An 85-residue minibinder lies against a bacterial threonyl-tRNA synthetase editing domain-containing protein, holding it with one edge strand, one helix and a long loop near its start. Editing domains of this family typically clear tRNA that carries the wrong amino acid. Every structure and every binding outcome here is computed, not measured in a laboratory, so each one is best read as a prediction.

Target: MKLLMFYAHDFWYRTHERVLETVPDVPSEETHREIAVIFYHAEETDRDREDKVAVKWVKNAKWLARKFGTQRILLHSFNHLASTKAPADVARRLAAVVRDRLERTGFTVSETPFGYQNEWKIHVSGDSLAKVFKEI
Starting design: RDDEDDFDEEPNIDVEGPPPGTLEIEFRETNNGNWIVVFSPPGEPPLEYEADAKRAELAFAAAILAFNSRDRKAFEALLRLLERR

Computed backbone of the complex, before any changes:
Amino acid sequence: MKLLMFYAHDFWYRTHERVLETVPDVPSEETHREIAVIFYHAEETDRDREDKVAVKWVKNAKWLARKFGTQRILLHSFNHLASTKAPADVARRLAAVVRDRLERTGFTVSETPFGYQNEWKIHVSGDSLAKVFKEI
Amino acid sequence: RDDEDDFDEEPNIDVEGPPPGTLEIEFRETNNGNWIVVFSPPGEPPLEYEADAKRAELAFAAAILAFNSRDRKAFEALLRLLERR
Repeated sequence: MKLLMFYAHDFWYRTHERVLETVPDVPSEETHREIAVIFYHAEETDRDREDKVAVKWVKNAKWLARKFGTQRILLHSFNHLASTKAPADVARRLAAVVRDRLERTGFTVSETPFGYQNEWKIHVSGDSLAKVFKEI
Repeated sequence: RDDEDDFDEEPNIDVEGPPPGTLEIEFRETNNGNWIVVFSPPGEPPLEYEADAKRAELAFAAAILAFNSRDRKAFEALLRLLERR
């Protein structure tokens, strides 16, 4: 799995188009402030190591959020970090496990709507640790 | 709930990257039905790349990965390429 992680002063998104007919037609627009934003790309091989991936993802998310003194985490599916892509059900299951574990340990987790093309804008903090790429 | 028991090791981080400074990135649809990424690196003019949604998101990913790899020459070359488009 690839993680592209940011600490953002501001993250805005707006749903543009629903690309999966199986998801609810519920347009949304949200602004999040002082938040760890995690772009994630699940890879084909991740389906054979889901428990290990989930543990590492949670550790990286907690590290970033604690580093910048926030309890807020946003997950954004972003399948442009690797040459392979896990099946959508694998990616959704991993994100659900990670979200549940983060919430149980005191974090507030948001997600951009799965199955939508979104518009977004991010204002990344000036700290050198505020933009991190991880292979897990 | 105590998060300290879940953290026995630090993540592997590429921390000695390019100079610090705020970074703004915007990804949106244009009036022509294309998509644009606007990449505003610290201390440089904004760069725009307009294409279909997939190509615009790949351009963002390529730019950020070059920035994070500490390959300043590759990052600067990528910024110039995006600027020319």

The binder's first strand runs beside a target strand. The backbones of binder L23, I25 and F27 hydrogen-bond with the backbones of target V124, I122 and W120. Next to this, the binder's first helix lays F60 and I64 over a greasy patch that includes target L4 and F6, with F60 also reaching F39, F78 and W120. E57, L58 and A61 on the same helix meet target H80. In the early loop, binder I13 rests on target W63, L129 and V132, while W35 on the second strand covers target H16 and residues Q117 to E119.

The first variant carries P20F and L23I. P20, in the loop before the first strand, only grazes target G126 and S128. L23 pairs with V124 through its backbone and lays its side chain on K131. What might a large aromatic ring and a reshaped nonpolar side chain do here?

Prediction: the variant is expected to bind better than the starting design, so both mutations carry forward into the new parent. F20 now lightly touches K131, and I23 keeps its backbone pairing while its side chain moves onto V124. Nearby, T22 gains hydrogen bonds to H123 and to the backbone of V124, though G21 loses its backbone bond with G126. The likely reason is that I23 sets a nonpolar side chain against a nonpolar neighbor, but the two mutations aren't separated.

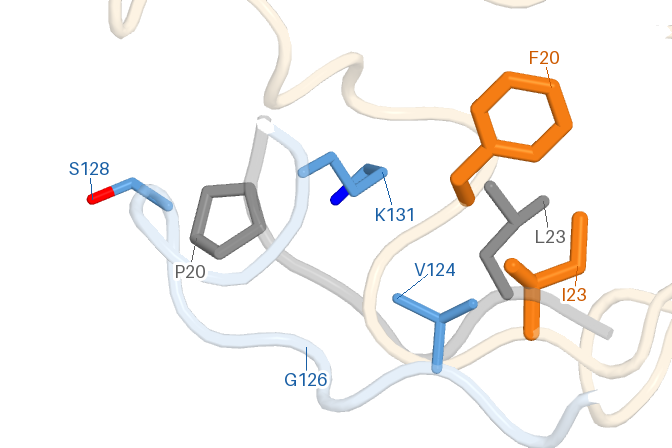
P20F and L23I near target V124, G126, S128 and K131, with the old side chains gray, the new ones orange and the target's residues blue. Throughout, dashed lines are the polar contacts of just the one model drawn; a bond that most other predictions lack is treated as absent in the text.

Next come I13R and L58P. In the parent, I13 sits in the early loop against target W63 and V132, and L58 sits in the first helix against H80. Can the loop accept a positive charge, and the helix a proline?

Prediction: predicted affinity is far lower, and the parent stays as it is. R13 finds no lasting contact on the target, while P58 still rests on H80. F60 also loses its hold on F6, although F7 gains contact with K59. A charged side chain probably suits the nonpolar surface around W63 and V132 poorly, and proline tends to disrupt helices; either could account for the loss.

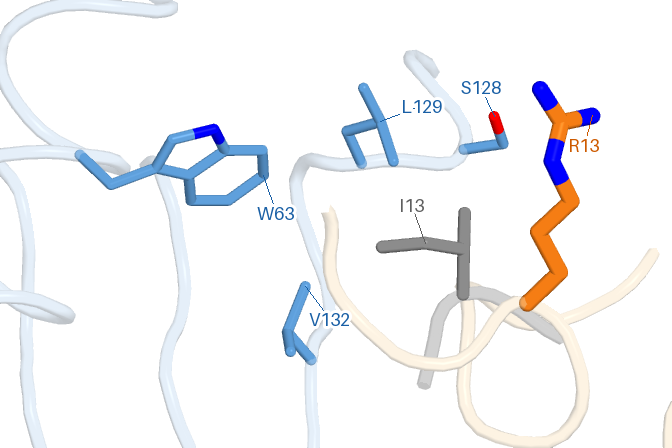
I13R in the early loop, near target W63, S128, L129 and V132.

What if the new F20 is trimmed while the middle of the strand grows? This variant combines F20L with I25F. F20 lightly touches K131, and I25 lies on target W120 and I122 while its backbone pairs with I122.

Prediction: the pair is expected to hurt badly, and neither mutation is kept. Yet F25 retains every listed contact of I25, and L20 merely shifts its light touch to G126. I23 and N68 even gain contact with K131, while T22 loses its bond to the backbone of V124. Perhaps the bulkier ring at position 25 fits less comfortably, but the contacts don't explain so large a drop.

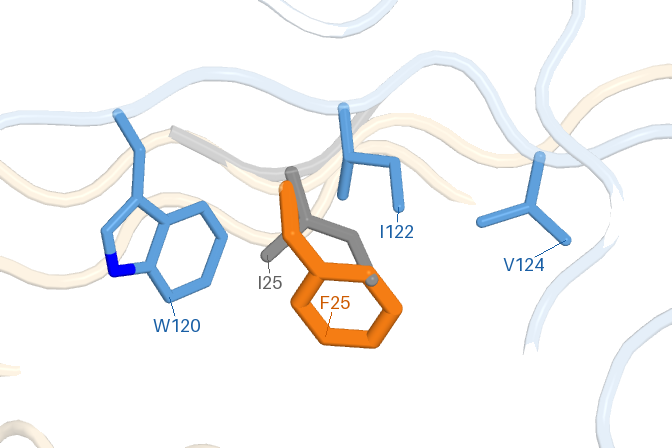
I25F on the first strand, beside target W120, I122 and V124.

Now consider T22E with E57N. T22 hydrogen-bonds to target H123 and to the backbone of V124. E57, on the first helix, rests on F78 and H80 and hydrogen-bonds to Q117. Does it pay to add an acid at one site and remove one at the other?

Prediction: this variant is predicted to bind better, and both mutations join the parent. E22 keeps the bond to H123 and now packs against it too, giving up the bond to V124's backbone. N57 still covers F78 and H80 but trades its bond to Q117 for one to H80. F20 also settles more firmly on K131. An acidic side chain plausibly suits a histidine, which can carry positive charge, though the share owed to each mutation is unknown.

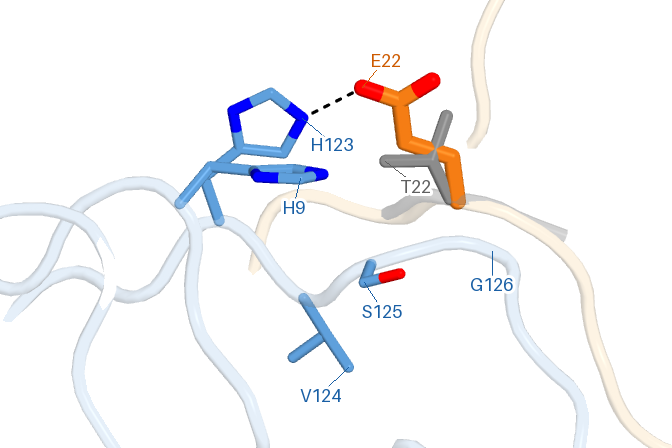
T22E near target H9, H123, V124, S125 and G126.

The following variant pairs E10H with F60M. E10 just brushes target W63 and L129 from the loop. F60 is in the thick of the helix contact, against L4, F6, F39, F78 and W120. Is a flexible nonpolar side chain a fair substitute for the ring?

Prediction: predicted affinity is lower, so the parent stands. M60 holds on to F78 and W120 but loses L4, F6 and F39. H10 touches the same residues as lightly as before. E9 gains a backbone hydrogen bond to W63, while N57 loses its bond to H80. A slimmer side chain probably fills the greasy patch less fully.

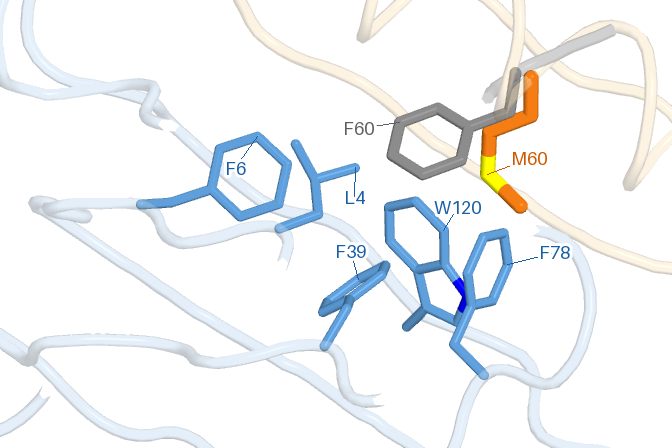
F60M with target L4, F6, F39, F78 and W120.

F60M returns, this time beside F7Q. F7 lightly touches K59 and W63 from the early loop, and F60 has the same broad contact as before. Does a different partner change the picture?

Prediction: this one is also expected to bind worse, and nothing is carried forward. M60 again keeps only F78 and W120, and Q7 keeps a faint touch on K59. Elsewhere, F20 loses K131, N57 loses F78, and E24 moves from K121 to H123, while A61 gains H80. Two variants sharing F60M now point the same way, which strengthens the case against methionine without isolating it.

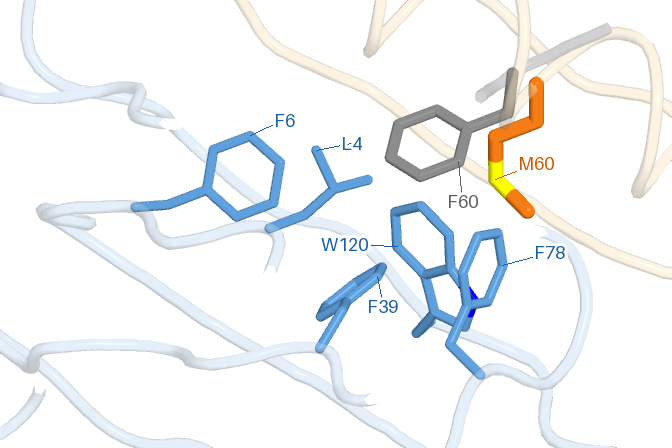
F60M, here combined with F7Q, with target L4, F6, F39, F78 and W120.

How much do the margins of the loop matter? D8E and V15A test two quiet places: D8 makes no steady contact with the target, and V15 only grazes F133.

Prediction: predicted affinity is about the same, and the parent is retained. E8 lightly touches K56 and N60, and A15 brushes S128 instead of F133. D5 gains a salt bridge with K59, but N57 loses its hydrogen bond to H80. Small changes at a lightly used edge would be expected to count for little.

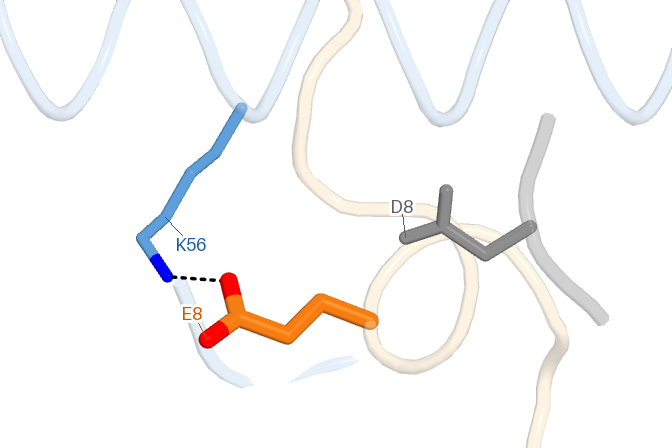
D8E near target K56, with the old binder laid onto the new pose.

F7V and E29P come next. F7 has its slight contact with K59 and W63. E29, on the first strand, packs on target H16 and hydrogen-bonds to it, and its backbone also bonds to E119. Is losing those bonds costly?

Prediction: binding is expected to hold level, with no change to the parent. V7 has no steady contact, and P29 still packs on H16 and E119 but makes neither hydrogen bond. R28 lets go of E119 as well. Perhaps the packing that P29 keeps is enough at this end of the strand.

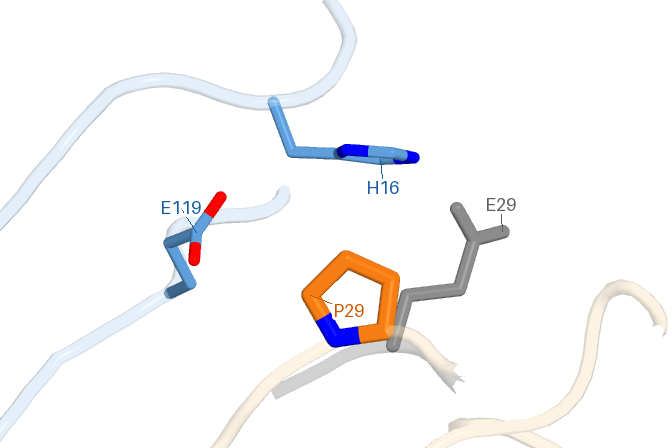
E29P beside target H16 and E119.

Suppose D14S is joined by L81T. D14 faintly touches target F133, K134 and E135, and the binder's L81, on its second helix, rests on target S83. Both replacements are small and polar.

Prediction: no real difference is expected, so the parent remains. S14 and T81 each end up without steady contact, while D6 gains packing and a salt bridge with K59. That gain may offset the losses, or all of these contacts may matter little.

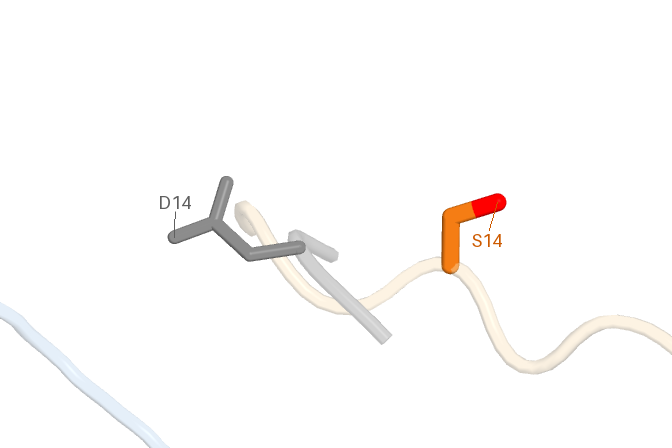
D14S, with the old binder laid onto the new pose and no target residue close enough to be drawn.

What does a single added hydroxyl do at position 60? Here F60Y is combined with F20P. F60 spans target L4, F6, F39, F78 and W120, and F20 rests on K131.

Prediction: the variant is predicted to bind much worse, and the parent is kept. The modelling doesn't settle on a placement reliable enough to read contacts for either new residue. Tyrosine brings a polar group to a mostly nonpolar patch, which may be part of the trouble. Proline was already at position 20 in the starting design, so it seems less suspect, though the rest of the binder has changed since.

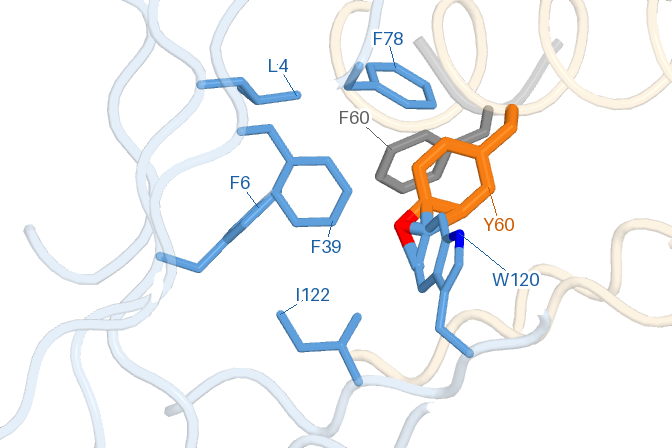
F60Y with target L4, F6, F39, F78, W120 and I122.

Now E26A and N57H are made together. E26, on the first strand, lies on target K121; N57 packs on F78 and H80 and hydrogen-bonds to H80. Can a ring at position 57 do the work of the smaller amide?

Prediction: predicted affinity is far lower, and neither mutation is adopted. H57 still packs on F78 and H80 but loses the hydrogen bond, and A26 still touches K121. F20 gives up K131, and A61 gives up F78. The lost contacts fit a weaker hold, but they don't show which mutation is responsible or why the drop is so large.

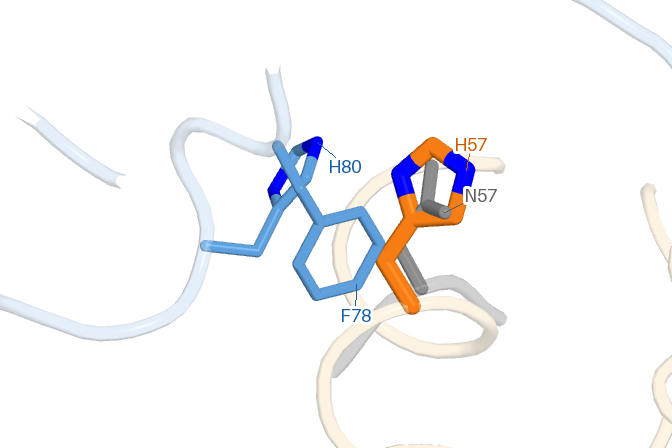
N57H against target F78 and H80.

F20L is back, now beside D3S rather than I25F. D3 has no steady contact with the target, and F20 rests on K131. Is the aromatic ring needed there?

Prediction: affinity is predicted to be roughly unchanged, and the parent stays. L20 rests on K131 just as F20 does, and S3 touches nothing steadily. A nonpolar side chain of either shape seems to serve. This also shifts suspicion for the earlier F20L and I25F loss toward I25F.

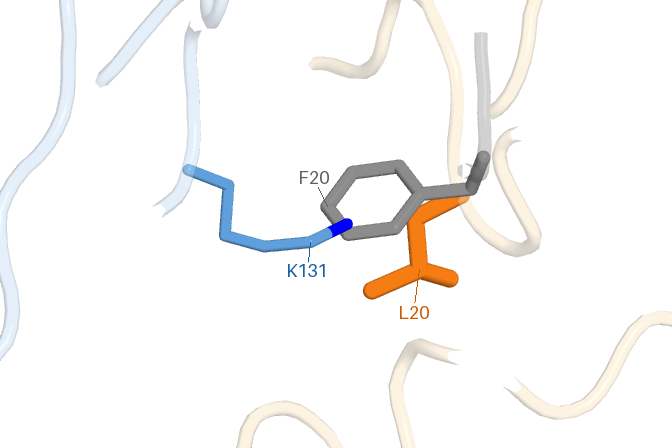
F20L over target K131.

Would an aromatic ring improve the outer part of the strand? E24Y replaces an acid that lies on target K121, and D6Q alters a loop residue without steady contact.

Prediction: the outcome is expected to be much the same, so the parent is unaltered. Y24 swaps K121 for H123, and Q6 still makes no steady contact. One contact appears to stand in for the other.

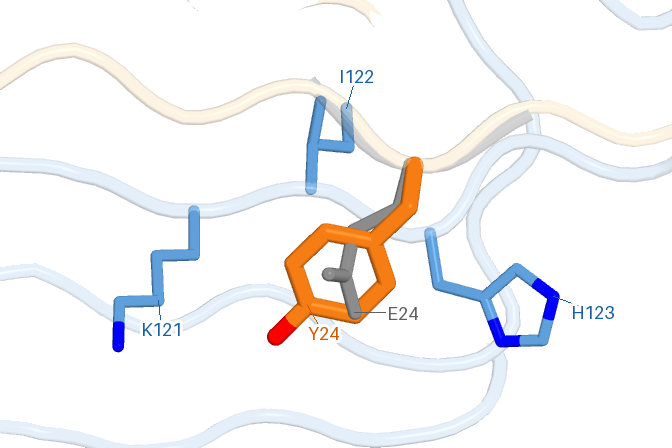
E24Y near target K121, I122 and H123.

E22D and A61G both shorten a side chain. E22 hydrogen-bonds to H123 and packs on it, and A61 lies on F78 from the first helix. Is a shorter acid as good, and can the helix spare a methyl group?

Prediction: the variant is expected to bind worse, and the parent holds. D22 actually adds to its contacts: it keeps H123, packs on S125 and bonds to the backbone of G126. G61, by contrast, only skims F78, H80 and the target's own L81, and N57 loses its bond to H80. The smaller glycine may be the weak point, since it offers less surface, but that remains a guess.

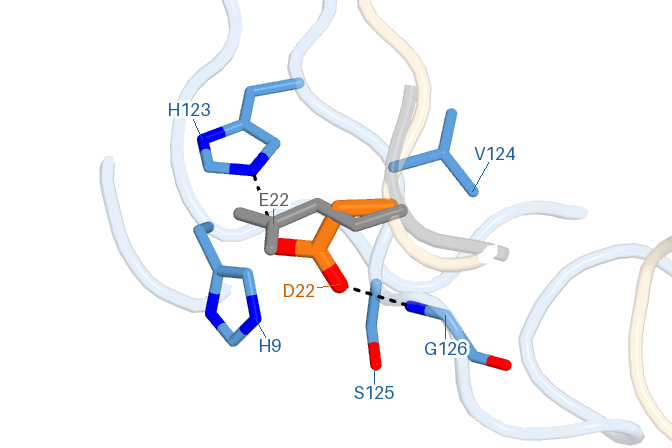
E22D near target H9, H123, V124, S125 and G126.

What remains if the side chain at position 60 disappears? F60G is paired with F27Y. F27 pairs with W120 through its backbone and packs on it; F60 covers its usual five target residues.

Prediction: predicted affinity is much lower, and the parent is untouched. G60 has no steady contact, while Y27 keeps both the pairing and the packing. E24 trades K121 for H123, A61 gains H80 and L65 gains the target's L81, but N57 loses both F78 and its bond to H80. Removing a large nonpolar side chain from a nonpolar patch is the likeliest cause.

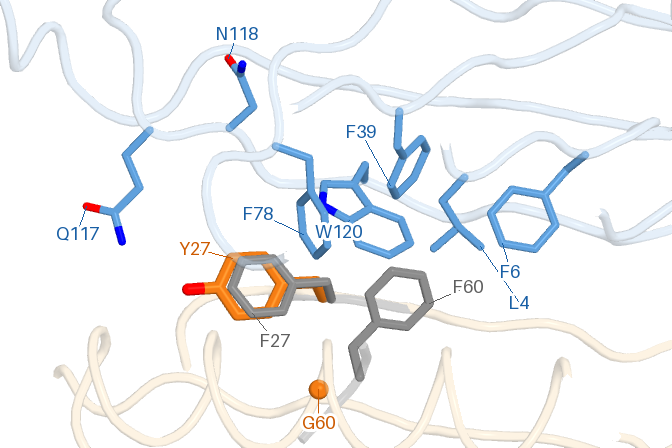
F27Y and F60G with target L4, F6, F39, F78, Q117, N118 and W120.

F27Q and N57E put polar or charged groups at two contact points. F27 pairs with and packs on W120; N57 packs on F78 and H80 and bonds to H80. If the backbone pairing survives, does the side chain still matter?

Prediction: the pair is expected to hurt, and the parent is kept. Both new residues retain the listed contacts of the old ones, but the binder shifts its position on the target. Glutamine may be a poorer partner than phenylalanine for the aromatic W120, though the contacts alone don't settle it.

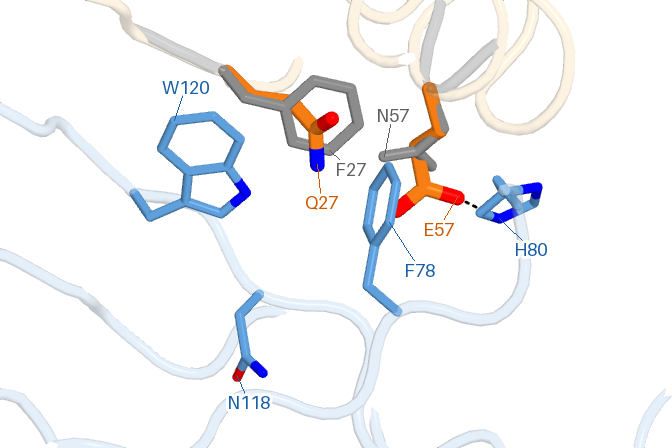
F27Q and N57E near target F78, H80, N118 and W120.

In another variant, E26Y meets L81S. E26 lies on target K121, and the binder's L81 rests on S83. Does K121 need an acid opposite it?

Prediction: little or no change in affinity is expected, and the parent stands. Y26 still packs on K121, S81 loses S83, and P11 gains contact with K134. A large side chain without a charge seems able to cover the lysine too.

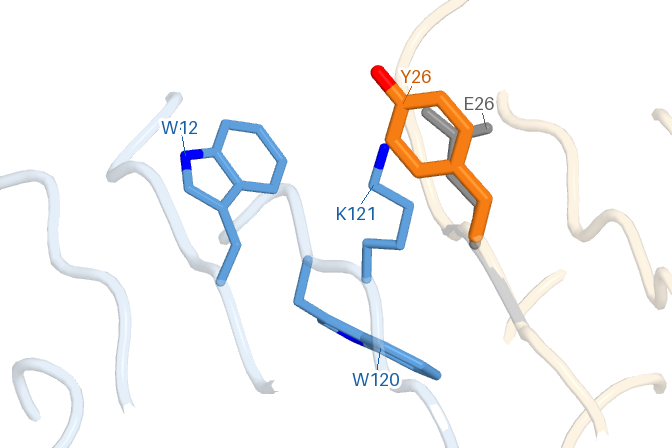
E26Y near target W12, W120 and K121.

The overall best is therefore the parent formed by P20F, L23I, T22E and E57N, which is predicted to bind better than the starting design.

Final design: RDDEDDFDEEPNIDVEGPPFGEIEIEFRETNNGNWIVVFSPPGEPPLEYEADAKRANLAFAAAILAFNSRDRKAFEALLRLLERR

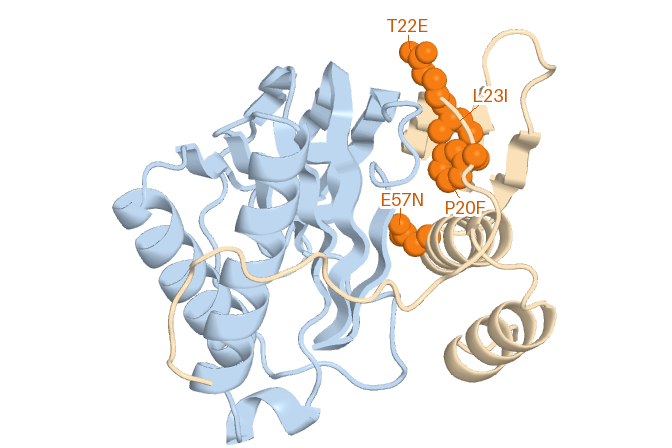
The whole final complex, target pale blue and binder pale orange, with the side chains that differ from the start as orange spheres.

What does this target want from a binder? Above all, the predictions favor a large, purely nonpolar aromatic at position 60, facing target L4, F6, F39, F78 and W120. Methionine, tyrosine and glycine there all appear in weaker variants, though always with a second mutation. Along the first strand, they favor keeping the backbone pairing with V124, I122 and W120, with isoleucine at 23 and 25 and phenylalanine at 27. Pairing alone isn't enough, since variants with I25F, F27Y or F27Q keep it and still fall behind.

Near H123, glutamate at 22 belongs to the best design; aspartate is less certain because it was tried only with A61G. Facing F78 and H80, asparagine at 57 is favored over histidine or glutamate, again with doubt from the paired mutations, and alanine at 61 looks safer than glycine. Position 20 accepts phenylalanine or leucine over K131. Opposite K121, tyrosine is tolerated at 24 and at 26, while alanine at 26 occurs only in a much weaker variant.

It seems wise to avoid a charge at 13, beside W63 and V132, and a proline at 58 within the helix, though those two were tested only together. The binder's L81 and the outlying loop positions 3, 6, 8, 14 and 15 appear forgiving, and so does E29, leaving room for changes made for other reasons.